# Mutating a minibinder against a pyridoxamine 5'-phosphate oxidase N-terminal domain-containing protein

The target was a pyridoxamine 5'-phosphate oxidase N-terminal domain-containing protein from Gammaproteobacteria.

Target sequence: MIKITGEQDEYLRNHKWAALATGRKDGSPQLSQIAYAWNGNDFAISVKSYTAKWRNALRQPKVALLIHEDRRQLVIYGTVRCIDSDPARAELTRRVHEAFFDDLKIEINDEFVSLLERDKRTIFLITPYKVLDEGFKVVQE

Starting binder sequence: DDDDDDDEEEEGAGSSAFISAIIKKLRKRQKKLPEDQREGFQEVLDHLEKNHESMDFESRAKFFREMAKISKNNFAIIDVLLNFIS

Co-folded model of the target and the binder:
Amino acid sequence: MIKITGEQDEYLRNHKWAALATGRKDGSPQLSQIAYAWNGNDFAISVKSYTAKWRNALRQPKVALLIHEDRRQLVIYGTVRCIDSDPARAELTRRVHEAFFDDLKIEINDEFVSLLERDKRTIFLITPYKVLDEGFKVVQE
Amino acid sequence: DDDDDDDEEEEGAGSSAFISAIIKKLRKRQKKLPEDQREGFQEVLDHLEKNHESMDFESRAKFFREMAKISKNNFAIIDVLLNFIS
């Protein structure tokens, strides 16, 4: 488990969007903008199983995230765990949406699970193995 | 026969066309809200529809959060909002 600084952790907690890079079969990149939930250890991202990003990560799970604002950015290299079964799928989908919509409270019940199936919703759980930052000031002295 | 197709999310969360589609769904679903929630919900939705193209993602998201709050997390509304960020 890599260590991130308190400043990096705060930055992740105060942002909601990232650019996600996955690897296509031929090695070319695929990019998409996604919303994430960061819990201090991993990123949860809601993904639909018919998308290229889902299939790319199933085949090859090394991915990258870019979280950028003004002069600051974090680049996160991570490994994806693809989750398409409950209860983890439902709980992590709730986590992503409740993190994005501050006042939202989702009850996990049969109706909610049915929507996940209908919409073909799945989860990327991304564990970082390398973090690079830019524009984060290192205090000397 | 591996599938290398382009992502079905080419419009992406937050694109103007995607936001317009979400707004259209929300207008249909507001009819299922209790009457005392509809006026407030409609006011927020009208503002978003008029202005969303001049807003950044976070500004648009604030309006979606307000609509969830007004509807007291009504499931017909949450159902549509799940598509906003995925």

Every structure and every effect on binding described here came from a computational prediction, and none was measured.

## Ile85→Trp

Ile85→Trp scored below the starting design, the first incumbent. Ile85, in the binder's C-terminal tail, had nestled against target Ala35, His97, Phe100 and Phe101. The mutant could not be placed reliably on the target. Tryptophan is also hydrophobic, so its much larger ring system was the likely difficulty.

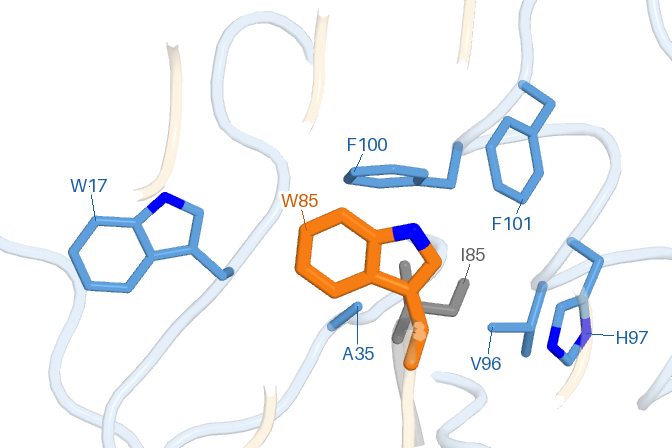
Ile85→Trp, with the old side chain in gray, the new one in orange and target residues, including Ala35, His97, Phe100 and Phe101, in blue. Only one of the repeated predictions is pictured each time, with dashes for its possible hydrogen bonds; a bond that most other predictions lack is treated as absent in the text.

## Glu9→Phe/Ile85→Arg

Predicted binding was greatly reduced by Glu9→Phe/Ile85→Arg. Glu9, in the binder's acidic N-terminal loop, had rested against target Thr51, but no dependable binding mode emerged for the mutant. Arginine would bring a charge into the largely nonpolar site of Ile85, a plausible cost, although the effects of the two mutations could not be separated.

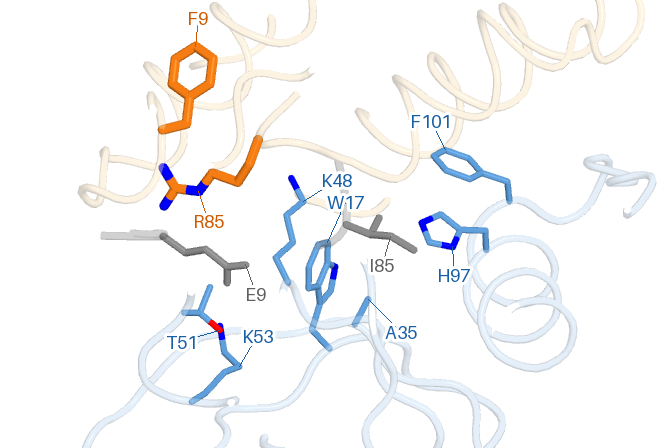
Glu9→Phe/Ile85→Arg laid onto the incumbent's pose, with target residues including Ala35, Thr51, His97 and Phe101.

## Asn73→Gly

Asn73→Gly left predicted binding essentially unchanged and was not kept. From the loop before binder helix 4, the asparagine had hydrogen-bonded to the backbone of target Asp103 and leaned on Leu104, which glycine only grazed. Elsewhere, binder Glu10 met target Thr51, and binder Asn83 lost its hydrogen bond to target Arg121. The Asn73 side chain appeared dispensable.

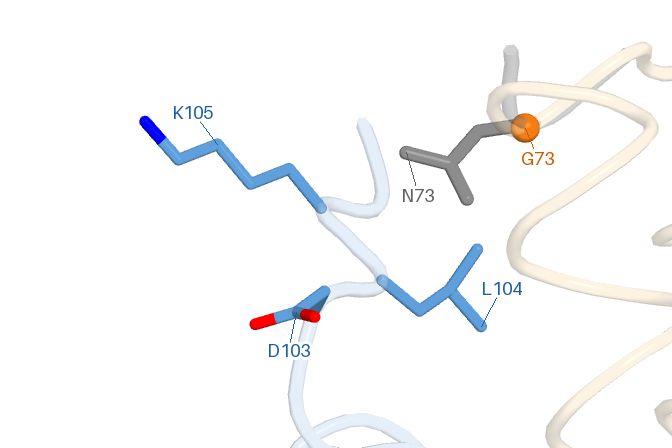
Asn73→Gly beside target Asp103, Leu104 and Lys105.

## Glu58→Lys

The Glu58→Lys mutant scored about level with the incumbent, which stayed. On binder helix 3, glutamate had only brushed target Trp17, and lysine made similarly faint contact with target Glu69. Binder Asp2 lost its salt bridge to target Lys25. Binder Arg65 lost its hydrogen bond to the backbone of target Phe100 but also escaped the like charge of target Lys16, so these shifts may have offset one another.

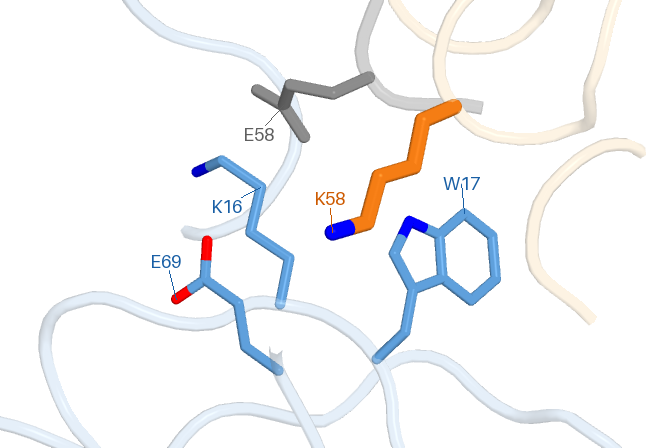
Glu58→Lys with target Lys16, Trp17 and Glu69.

## Ser86→Asp

Ser86→Asp was computed to be neutral and was set aside. The binder's last residue had touched target Ser46 and hydrogen-bonded to Arg121. Aspartate hydrogen-bonded to target Ser46, contacted Lys48 and formed a salt bridge with Arg121. A charged group must shed water to pair up, which may have cancelled the benefit.

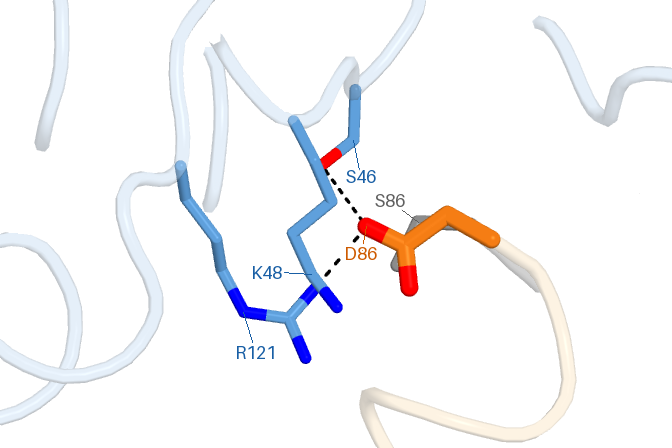
Ser86→Asp among target Ser46, Lys48 and Arg121.

## Ile85→Pro

Ile85→Pro was expected to reduce affinity, and the mutant's position on the target was uncertain. Proline restricts the backbone and has less reach than isoleucine, so it probably could not fill the space by target His97, Phe100 and Phe101. As with tryptophan, being nonpolar was not enough.

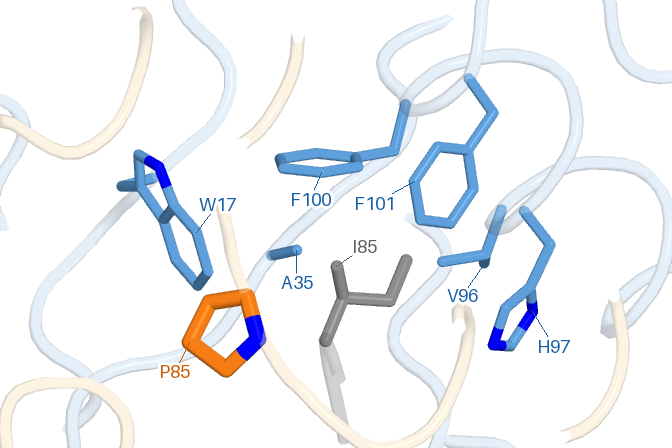
Ile85→Pro laid onto the incumbent's pose, near target Ala35, His97, Phe100 and Phe101.

## Ile85→Glu

Ile85→Glu was computed to be unfavorable, and it yielded no trustworthy complex. A carboxylate would be poorly solvated beside target Ala35 and the phenylalanine rings. With bulky, rigid and charged replacements all scoring lower, the site seemed to prefer a medium-sized aliphatic side chain.

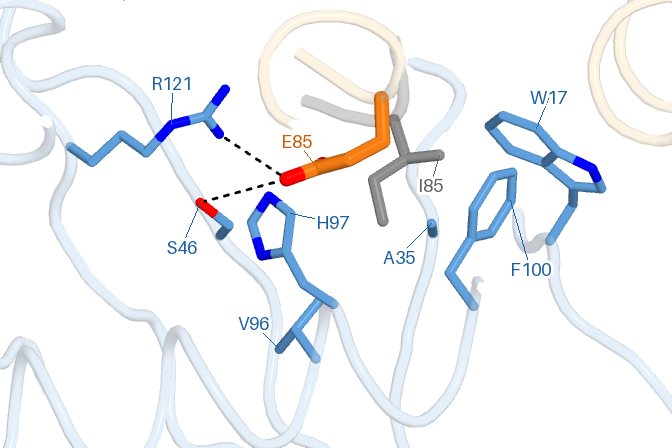
Ile85→Glu with target residues including Ala35, His97, Phe100 and Arg121.

## Glu8→Trp

With Glu8→Trp, predicted binding was about the same, and the incumbent remained. This binder loop residue had scarcely reached target Tyr50, and tryptophan found no consistent partner. Binder Asp5 gained a salt bridge to target Arg24 while binder Asp2 lost its own to target Lys25, suggesting a loop that traded partners easily.

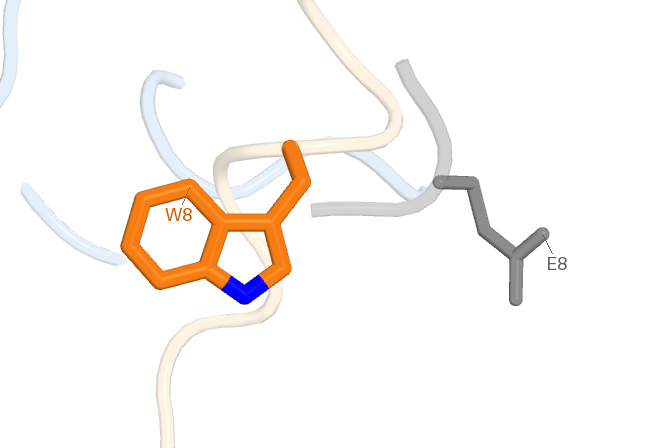
Glu8→Trp with the earlier binder laid onto the new pose and no target residue close enough to draw.

## Phe84→Asn

Phe84→Asn scored far below the incumbent. At the end of binder helix 4, the phenylalanine had packed against target Trp17 and Phe100. The mutant had no reliable docked structure, but a small polar amide would be a poor substitute for a ring in this aromatic cluster.

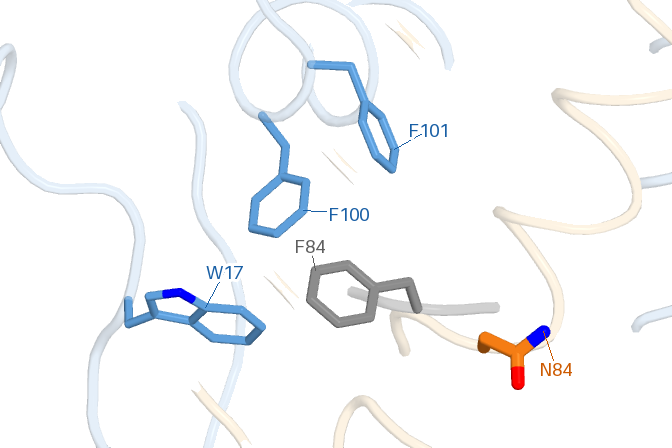
Phe84→Asn facing target Trp17, Phe100 and Phe101.

## Asp6→Tyr

Asp6→Tyr was expected to have little effect on affinity and was not adopted. In the binder's N-terminal loop, aspartate had lain just within reach of target Arg24 and Ala52. Tyrosine settled against Arg24, as did binder Asp5, while binder Asp7 touched Ala52 and hydrogen-bonded to its backbone. The added contacts brought no predicted gain.

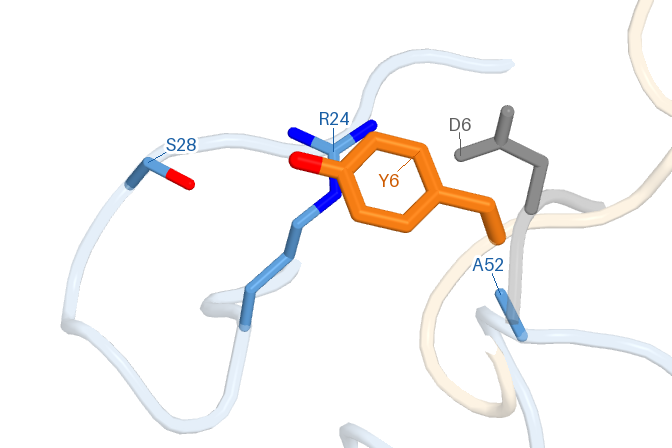
Asp6→Tyr near target Arg24, Ser28 and Ala52.

## Phe75→Met

Phe75→Met scored on a par with the incumbent, so phenylalanine stayed. Its ring, on binder helix 4, had lain against target Glu111, and methionine reached both Glu111 and Leu115. A flexible nonpolar chain apparently served as well as an aromatic one here.

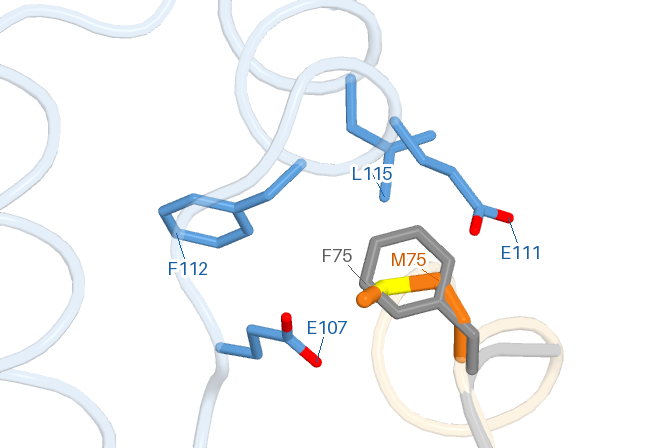
Phe75→Met with target Glu107, Glu111, Phe112 and Leu115.

## Leu82→Lys

Leu82→Lys was computed to be strongly unfavorable. Leu82, on binder helix 4, had packed against target His97 while its backbone hydrogen-bonded to target Arg121. The mutant's placement was too uncertain to interpret, but a positive charge in a sheltered spot near Arg121 would probably be costly.

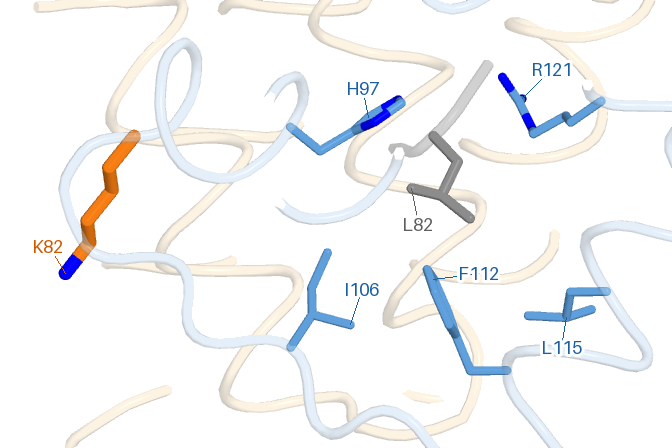
Leu82→Lys laid onto the incumbent's pose, with target residues including His97, Leu115 and Arg121.

## Leu82→Gln

Leu82→Gln improved predicted binding, and this mutant became the incumbent. Glutamine kept the contact with target His97, lay against Arg121 and hydrogen-bonded to His97 and Asp119. Its neutral amide can both donate and accept hydrogen bonds, which probably suited these polar neighbors better than either leucine's hydrocarbon or lysine's charge.

Elsewhere, binder Asn73 gained a hydrogen bond to the backbone of target Asp102, and binder Ile78 reached target Phe101. Binder Asp2 and Phe75 parted from target Lys25 and Glu111, respectively.

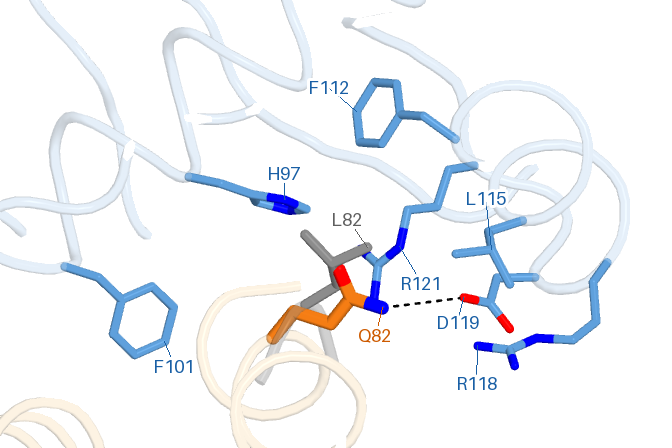
Leu82→Gln among target residues including His97, Asp119 and Arg121.

## Asp79→Ala

Made on the Gln82 incumbent, Asp79→Ala reduced predicted binding and was discarded. Asp79, on binder helix 4, had formed a salt bridge with target Arg118 while sitting near the like charge of Asp119. Alanine removed both interactions and touched target Leu115.

Binder Phe75 regained target Glu111, and the backbones of binder Gln82 and Ile85 made hydrogen bonds to target Arg121 and Ala35, respectively. The salt bridge was apparently worth more than these gains and the relief from repulsion combined.

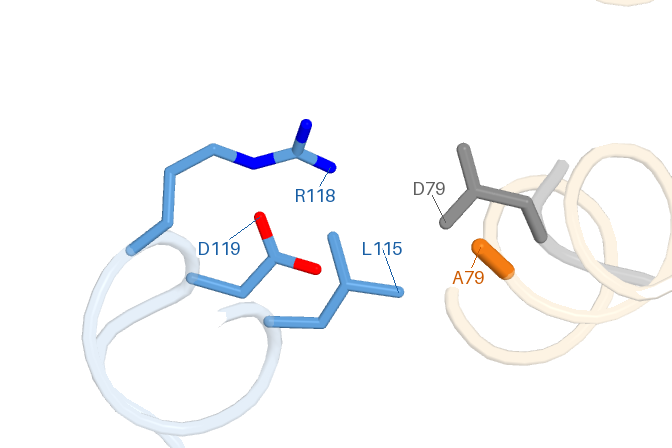
Asp79→Ala beside target Leu115, Arg118 and Asp119.

## Ile78→Tyr

Ile78→Tyr scored above the incumbent and was carried forward with Gln82. From binder helix 4, isoleucine had contacted target Phe101 and Leu104. Tyrosine kept these, extended to His97, Ile106 and Leu115, and hydrogen-bonded to His97. A broad ring with a polar tip seemed well matched to a hydrophobic patch bordered by histidine.

Binder Gln82 gave up its own hydrogen bond to target His97 and its packing against Arg121, and binder Ser86 left target Ser46. Meanwhile, binder Glu58 hydrogen-bonded to target Trp17, and binder Phe75 and Asp79 met target Glu111 and Leu115, respectively.

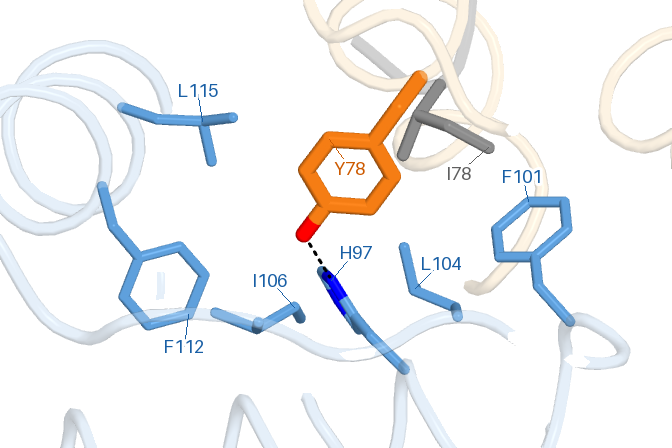
Ile78→Tyr with target residues including His97, Phe101, Leu104, Ile106 and Leu115.

## Glu10→Asp

Predicted binding was effectively unchanged by Glu10→Asp, which was not retained. In the incumbent, this binder loop residue had hydrogen-bonded to target Gln30 and touched Ser32. The shorter aspartate instead contacted target Thr51, hydrogen-bonded to the Ala52 backbone and formed a salt bridge with Lys53. Binder Tyr78 also slipped away from target Ile106. Once more, the acidic loop seemed to have several comparable arrangements.

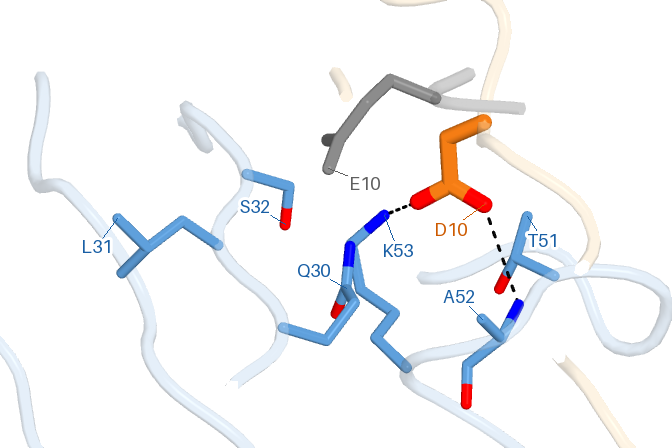
Glu10→Asp near target Gln30, Ser32, Thr51, Ala52 and Lys53.

## Phe57→Leu/Asn83→Lys

Phe57→Leu/Asn83→Lys was expected to enhance affinity, and both mutations joined the incumbent. On binder helix 3, leucine preserved phenylalanine's contacts with target Trp17 and Gln33. On helix 4, binder residue 83 exchanged a hydrogen bond to target Lys48 for a salt bridge with Asp119, despite the nearby positive charge of Arg118.

Binder Ser86 gained a hydrogen bond to the backbone of target Ala35. Binder Arg65 lost its packing against target Lys16, as did binder Tyr78 against target His97 and Ile106. The new salt bridge was a plausible contributor, but neither mutation was tested alone, so the gain belonged to the pair.

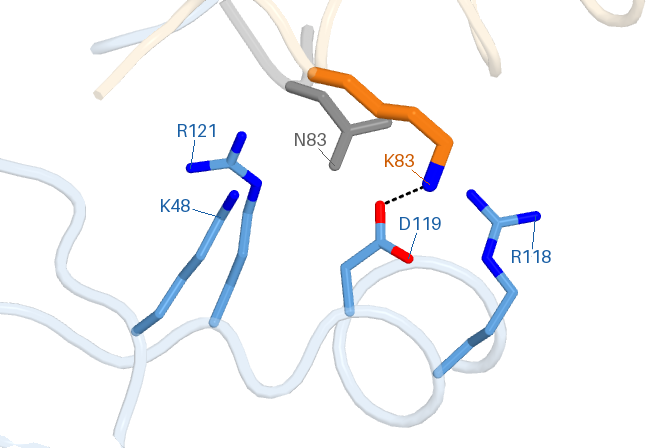
Asn83→Lys with target Lys48, Arg118, Asp119 and Arg121.

## The final design

The best design combined Phe57→Leu/Ile78→Tyr/Leu82→Gln/Asn83→Lys. It scored far above the starting binder, and its interface was predicted with confidence.

Final binder sequence: DDDDDDDEEEEGAGSSAFISAIIKKLRKRQKKLPEDQREGFQEVLDHLEKNHESMDLESRAKFFREMAKISKNNFAIYDVLQKFIS

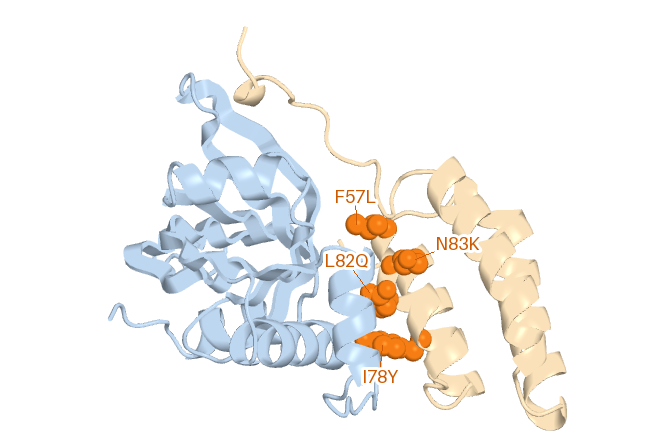
The whole final complex, with the target in pale blue, the binder in pale orange and the side chains that differ from the start as orange spheres.

## What this target wants from a binder

The predictions favored an interface carried by binder helix 4 and its short tail. At its nonpolar center, binder Phe84 met target Trp17 and Phe100, while binder Ile85 met target His97, Phe100 and Phe101. An aromatic ring at 84 and a medium-sized aliphatic chain at 85 were preferred to every alternative tried. Binder Leu81, never varied, also lay against target Phe101.

Beside this center, the predictions favored side chains that combined packing with hydrogen bonding: tyrosine at binder position 78, reaching target His97, and neutral glutamine at 82, reaching target Asp119 and Arg121. They also favored keeping an acid at binder position 79 opposite target Arg118. Binder Lys83, opposite target Asp119, was supported only in company with Leu57.

The changes to avoid, by these predictions, were a bulky, charged or proline residue at binder position 85, a small polar residue at 84, a positive charge at 82 and loss of the acid at 79. The single mutations tried in the acidic N-terminal loop and at positions 58, 73, 75 and 86 rearranged contacts but left predicted binding about the same.